User: The surface in question is a largely hydrophobic patch of helices and loops on a 2OG-Fe(II) oxygenase from Zooshikella, covered by a 69-residue minibinder.

Target: MECSPAVQSFSQERLFTLVTEDLFKQGWSVQQNALPSVLLQGLVDEINYFDNKQLLMPAAIGRHNQKVLDQSIRSDRTLWFDGRSPTQMALLSLLDTFRLKLNQSLWLGLDEVECHYAIYDKGSFYKRHLDAFNGNESRVVSIVFYLNSGWHEADGGALKLYSVNSSKVVKMVLPEKGTCVCFMSCEIPHEVLPSLRSRMSIAGWFRRQSVAEKSLGL

Starting binder: MKHFEELKNLSPETIKLLVKAIKEYEKENGAFPHLHDLLRFAYIVAKNNGTEKSPDDLKELVEAYLESR

The predicted pose of the binder on its target:
């Protein structure tokens, strides 16, 4: 007798298994109820606190000497995790466990995780792109957690995932609290559509550094 | 030790297609594929021959290939 998926609570092992299977078979995954409720609420509280303190800054495109600020391409504000709070440490710990699972299951060779808070103010967007571009070629897996309550389709702000070799949309994702999106960074083009309300998220990346990058500390 | 093809439950034609995919990747990219890419090649080749395999089954195939090259 099967249990209905609609009654499942958060399970880290179930999340990791489902995402890993989807990443291998299709290159992307969308999961609901993807964080423990205490951690999720802590992240919501923290992003609002940092926003009230005006600590999120306009986001650049690219990395290192290819980094550029161009708000005609992306117009969100971000703040990188640096482990400054128990909430950040809890999410980074969960992501580090997932990194090890991905390496064991899929031989991805991931050696680092980075993530930041992101806020898209009303009307903000991010044009279609790949995450492994402009100095970010070491990004292998992208992961996003959404923090917004009561998000309706009429609010806009969907994440569009595209197929690798066409303009075909394979998934539209509303940024509802507790939703997780995960995808192969160099394979899945995507964009953030403009929204009619403030849109809060965490974006993270699992990286595989080249031998040159490891030697240079990058 | 089991025979390579018997252990992986794959035909000789499937193994030839895997080797071909690897060589084409090397020609296009100038480098040997990453281990994850080898798993993906093995998955695609096996699926195209009517056999969907788990990552664990494909890992055994990839390991045997690497030992034999």
């Amino acid at each position: 007798m099967e249990c209905s998926p609609a009654v499942q609570s958060f399970s880290q092992e179930r999340l990791f298994t489902l995402v890993t299977e989807d990443l291998f078979k299709q290159g992307w995954s969308v999961q609901q109820n993807a964080l423990p409720s205490v951690l999720l609420q802590g992240l919501v509280d923290e992003i609002n606190y940092f926003d009230n303190k005006q600590l999120l800054m306009p986001a650049a495109i690219g990395r290192h000497n290819q980094k550029v600020l161009d708000q005609s391409i992306r117009s969100d504000r971000t703040l990188w995790f640096d482990g400054r709070s128990p909430t950040q440490m809890a999410l980074l710990s969960l992501l580090d466990t997932f990194r090890l699972k991905l390496n064991q299951s899929l031989w991805l060779g991931l050696d680092e995780v980075e993530c930041h808070y992101a806020i898209y103010d009303k009307g903000s967007f991010y044009k279609r792109h790949l995450d492994a571009f402009n100095g970010n070629e070491s990004r292998v897996v992208s992961i996003v957690f959404y923090l917004n309550s009561g998000w309706h389709e009429a609010d806009g702000g969907a994440l569009k995932l595209y197929s690798v070799n066409s303009s075909k949309v394979v998934k539209m994702v509303l940024p509802e609290k507790g939703t997780c999106v995960c995808f192969m960074s160099c394979e899945i083009p995507h964009e953030v559509l403009p929204s009619l309300r403030s849109r809060m998220s965490i974006a993270g990346w699992f990286r595989r550094q080249s031998v040159a990058e490891k030697s240079l500390g990058l | 030790m089991k025979h390579f093809e018997e252990l992986k439950n794959l035909s000789p034609e499937t193994i030839k297609l895997l080797v071909k995919a690897i060589k084409e990747y090397e020609k296009e990219n100038g480098a040997f594929p990453h281990l994850h890419d080898l798993l993906r090649f093995a998955y695609i080749v096996a699926k195209n021959n009517g056999t969907e395999k788990s990552p664990d089954d494909l890992k055994e195939l990839v390991e045997a290939y690497l030992e034999s090259r």

How do they fit together?

Model: Binder helices 2 and 3 lie across the target's F24 and its L106–L108 stretch, with polar contacts to target K25, E187 and R208. All structures and outcomes here come from computation, with nothing measured experimentally.

User: What does the substitution R40Y do in binder helix 2?

Model: It is a large predicted loss against the starting design, our reference. Tyrosine cannot keep arginine's salt bridge to target E187, but the candidate has no reliable pose, so the cause is uncertain.

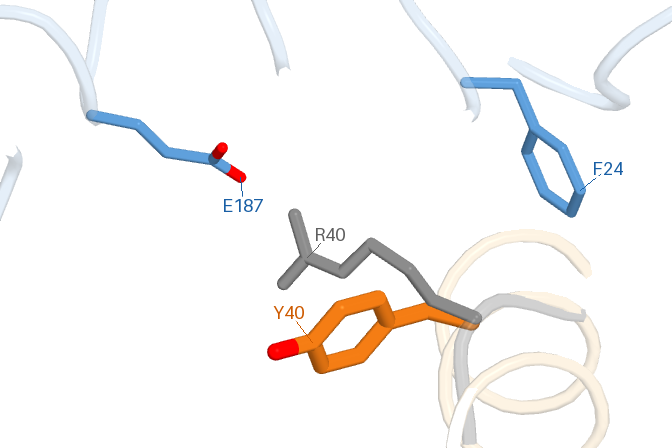
R40Y overlaid on the reference pose near F24 and E187, with the old side chain gray, the new one orange and target residues blue. Each close-up shows one of several predicted models, with close polar atoms joined by dashes; a bond that most other predictions lack is treated as absent in the text.

User: And I44R, in the same helix?

Model: Predicted affinity increases, and this becomes the reference. Neither side chain makes steady contact with the target, so the effect may be indirect. Binder Y43 gains packing on target K25 and binder P55 on target L106, while binder H34 leaves target L108.

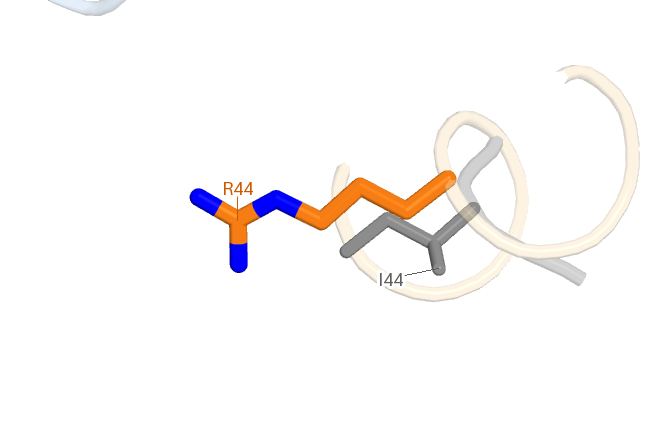
I44R, with no target residue close enough to draw.

User: What about R40Y with R44 in place?

Model: The candidate is expected to be a much weaker binder. Here R40 packs on target F24 and hydrogen-bonds to its backbone, besides pairing with E187. A rigid ring may fit that space poorly, though its placement is unresolved.

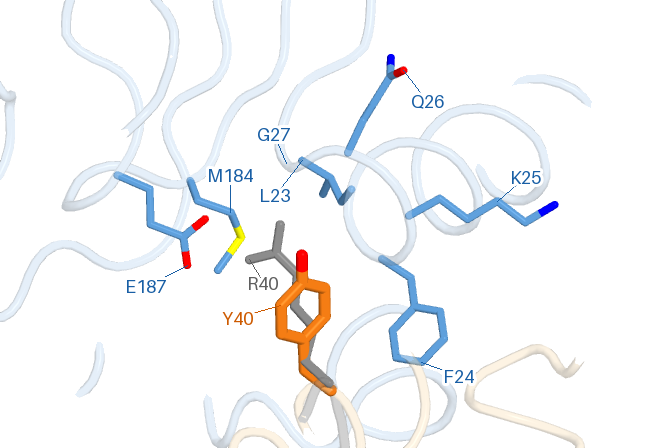
R40Y overlaid on the reference pose near target F24, M184 and E187.

User: How does P55R in helix 3 fare?

Model: It is predicted to be strongly deleterious. Proline rests against target F24 and L106, and a long, charged side chain probably suits that greasy spot badly. No dependable pose emerges to check this.

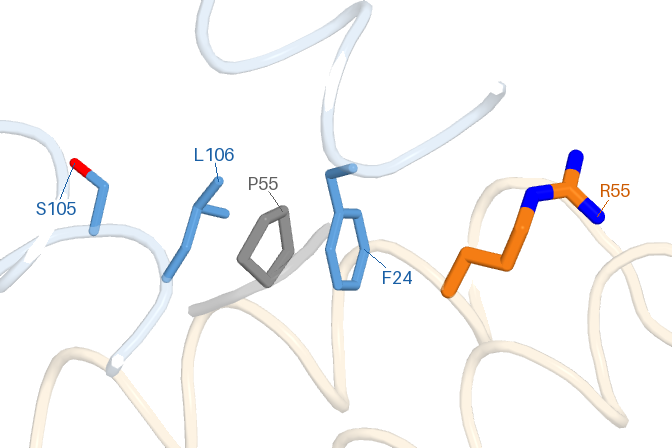
P55R overlaid on the reference pose beside target F24, S105 and L106.

User: Suppose L39V, R40G and K59Y come together?

Model: Predicted affinity decreases sharply, with no trustworthy pose. Besides R40's contacts, this puts at risk L39's packing on target F24, L106 and W107, and K59's hydrogen bonds to the target backbone at Q104 and S105. No single substitution can be blamed.

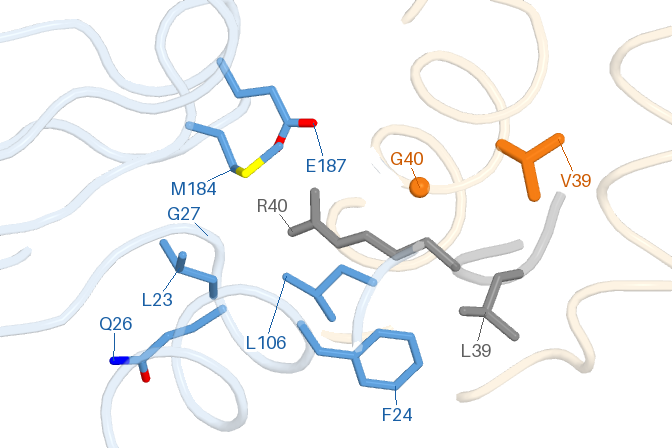
R40G and L39V near target F24, L106 and E187.

User: What happens with H36F in helix 2?

Model: This candidate is predicted to bind more tightly and becomes the reference. Histidine's hydrogen bond to the backbone of target L106 goes, but phenylalanine keeps the packing on L106 and L108 and also reaches M184. A nonpolar ring among these hydrophobic side chains seems worth more than the bond.

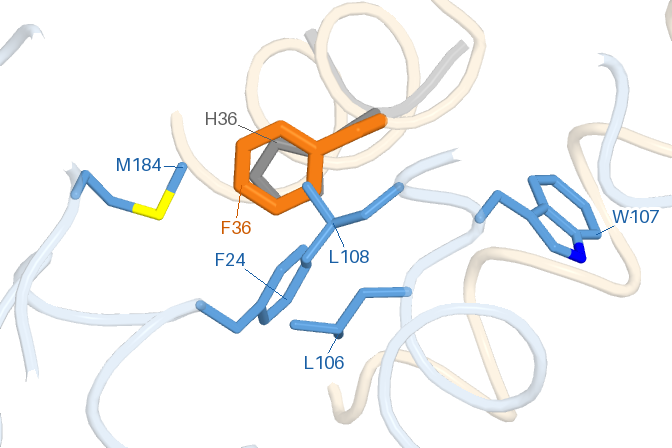
H36F among target L106, L108 and M184.

User: And L39M, one turn along?

Model: That brings a large predicted loss. Methionine still touches target F24 and W107 but misses L106. Although some new packing appears elsewhere, binder K59 loses its hydrogen bonds to the target backbone and binder V62 leaves W107. Leucine's branched shape may be what seats both helices.

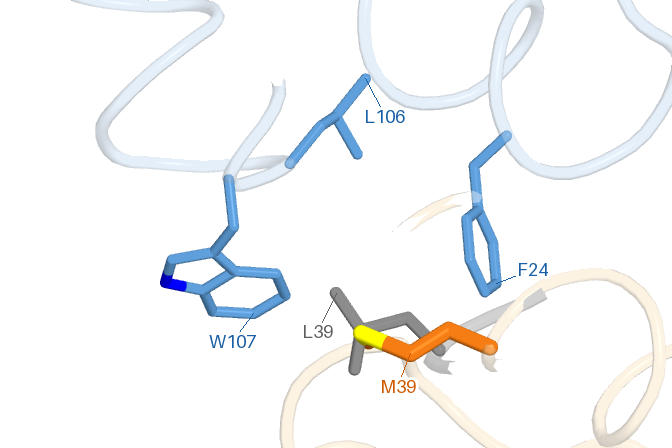
L39M beside target F24, L106 and W107.

User: How does R40Y do alongside F36?

Model: It is again predicted to bind far more weakly, without a credible pose. The ring at 36 apparently cannot compensate for tyrosine replacing arginine next to target F24 and E187.

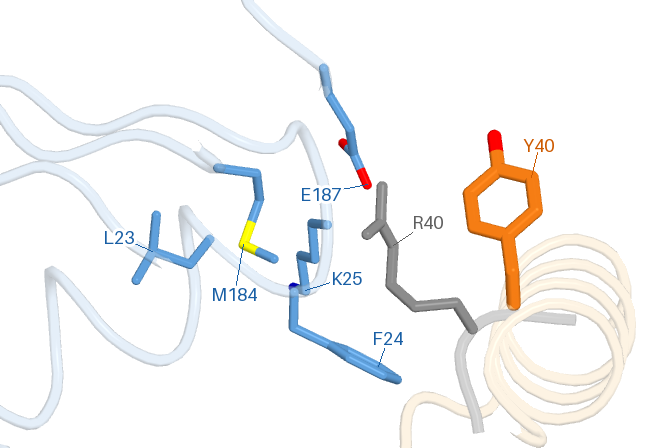
R40Y overlaid on the reference pose near target F24, K25 and E187.

User: What does F36L do?

Model: Predicted affinity decreases greatly. Leucine keeps target L106 and L108 and picks up F24, but falls short of M184. Binder L39 and P55 also lose target L106, and binder H34 stops packing on target R208. The ring's size and flatness appear to matter beyond hydrophobicity alone.

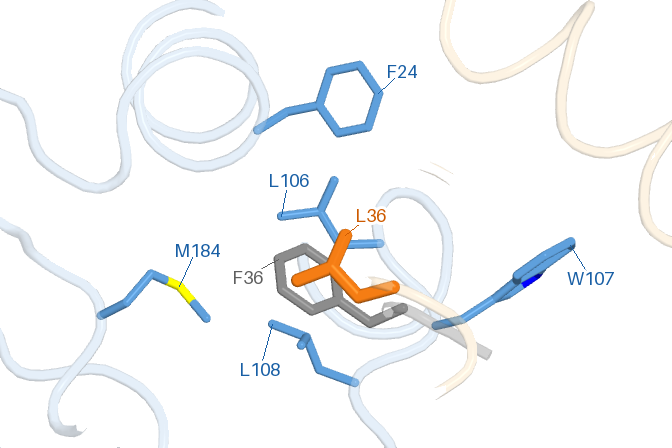
F36L near target F24, L106, L108 and M184.

User: And R40S?

Model: A much weaker binder is expected. Serine is small and polar, so it probably neither covers target F24 nor reaches E187, although the modelled pose is too uncertain to say.

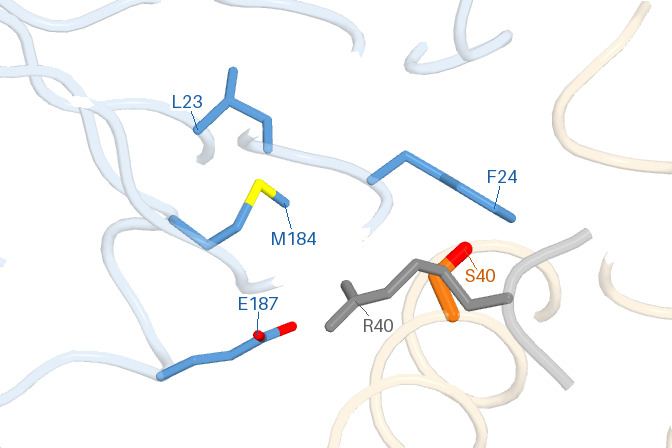
R40S near target F24, M184 and E187.

User: What about P33K, in the loop before helix 2?

Model: It is predicted to be neutral, and the reference stays. Neither proline nor lysine steadily touches the target, which may explain the tolerance.

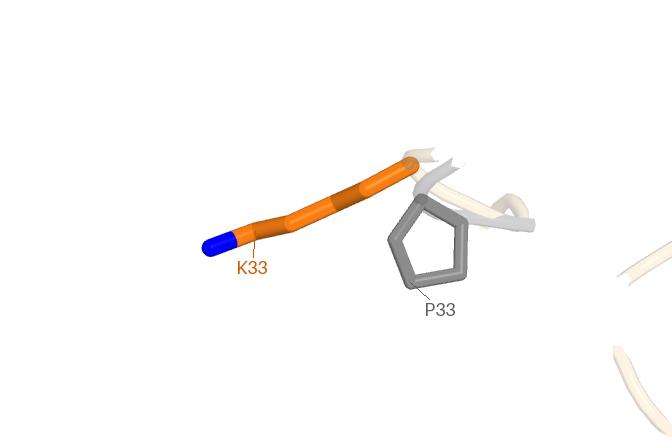
P33K, with no target residue within drawing range.

User: How about E52M, in the loop before helix 3?

Model: The predicted loss is large. Glutamate forms a salt bridge with target K25, whereas uncharged methionine finds no steady partner. Binder L39 also loses target L106, and binder K59 its bond to the S105 backbone, suggesting that the charge pair helps position the binder.

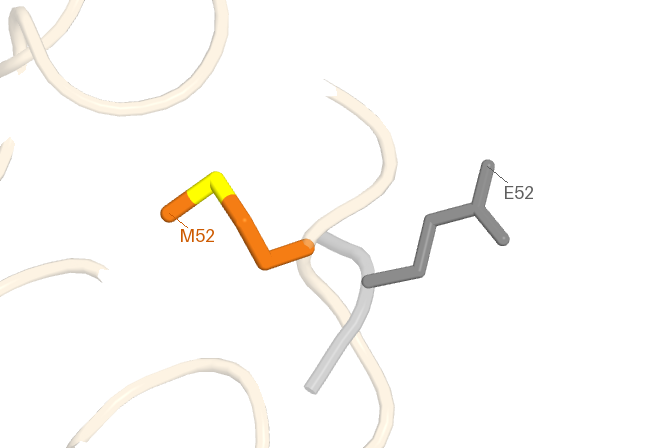
E52M, with the old binder overlaid on the new pose and no target residue near enough to draw.

User: What if L39W, Y43S and K59M are combined?

Model: Together they are predicted to be highly deleterious, and no reliable pose remains. Tryptophan may crowd the center, serine lacks the ring that lies on target F24 and K25, and methionine cannot donate lysine's hydrogen bonds. Their separate effects are unknown.

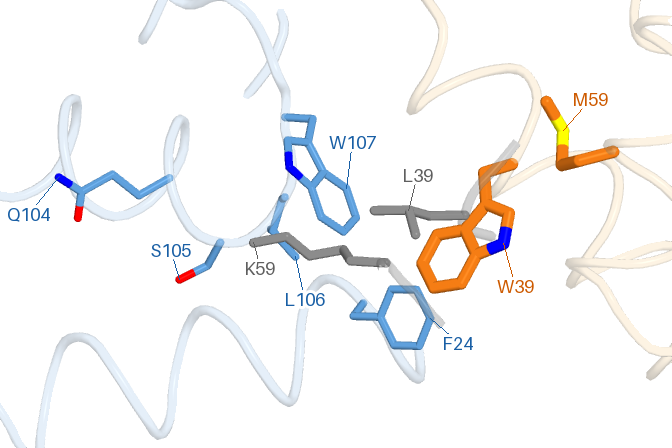
L39W and K59M near target F24, Q104, S105 and W107.

User: And E52N?

Model: It is predicted to bind much more weakly. Asparagine is polar but shorter and uncharged, and the link to target K25 disappears. Taken with methionine, this suggests the position needs a negative charge.

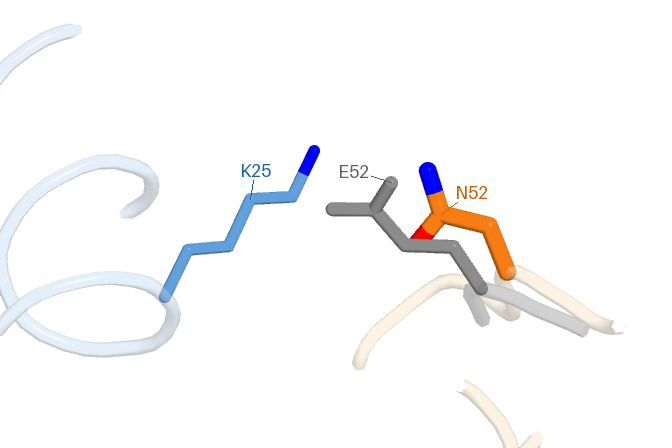
E52N near target K25.

User: What do K53Y, P55V and L61F do together?

Model: They give a predicted gain, and the candidate becomes the reference. Valine keeps proline's packing on target F24 but loses L106. K53 only grazes F24, and tyrosine there has no steady target contact, nor does either residue at 61 in helix 3. The contacts do not explain the gain, and no one substitution can take credit.

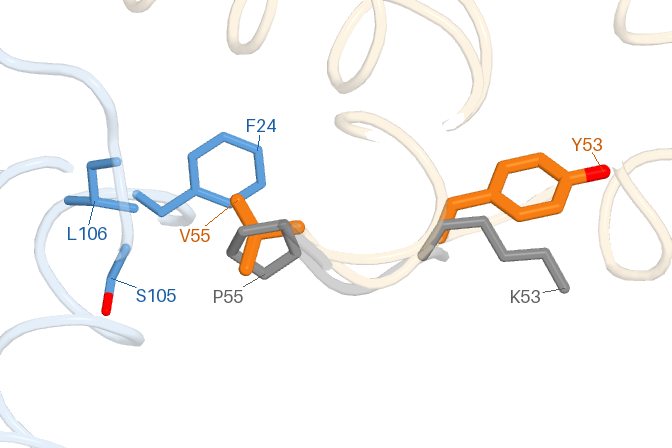
P55V and K53Y near target F24, S105 and L106.

User: What about R40V on this reference?

Model: Predicted affinity is about unchanged, so the reference keeps R40. Valine gives up the E187 salt bridge and the backbone hydrogen bond but still packs on target F24. Those polar contacts therefore look dispensable here. Valine may cover F24 in a way serine and tyrosine cannot, though they are modelled on different references.

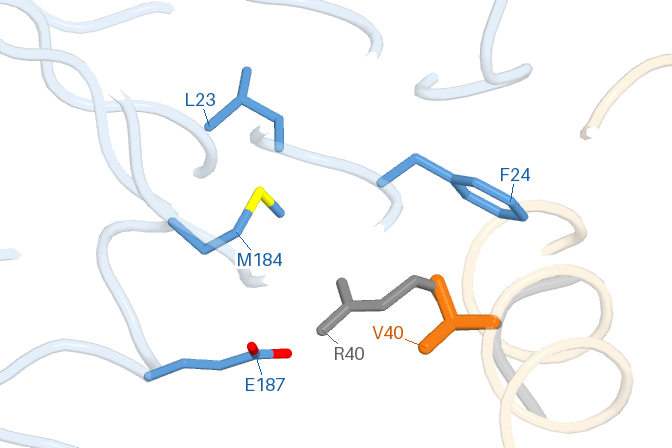
R40V near target F24, M184 and E187.

User: Which design is best overall?

Model: The one carrying H36F, I44R, K53Y, P55V and L61F. It is expected to be a much stronger binder than the start, and its interface is modelled with confidence.

Final binder: MKHFEELKNLSPETIKLLVKAIKEYEKENGAFPHLFDLLRFAYRVAKNNGTEYSVDDLKEFVEAYLESR

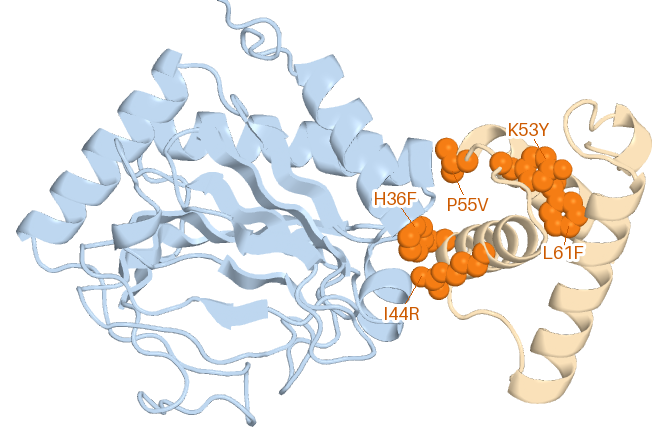
The final complex, with the target pale blue, the binder pale orange and side chains that differ from the start as orange spheres.

User: So what does this target want from a binder?

Model: The predictions favor closely fitted hydrophobic cover. On the binder, that means phenylalanine at 36 against target L106, L108 and M184, leucine at 39 among F24, L106 and W107, and a compact nonpolar residue at 55 on F24. Binder Y43 and L58 also cover F24, while L35, V62 and E63 lie against W107.

At the rim, they favor glutamate at binder 52 facing target K25, and arginine or, on the final design, valine at 40. Binder K59's bonds to the target backbone and H34's to R208 persist, though neither residue is tested alone.

They argue against leucine at 36, methionine at 39, tyrosine or serine at 40, arginine at 55, and removing the charge at 52. Even swapping one hydrophobic side chain for another can bring a large predicted loss, so shape needs as much care as chemistry.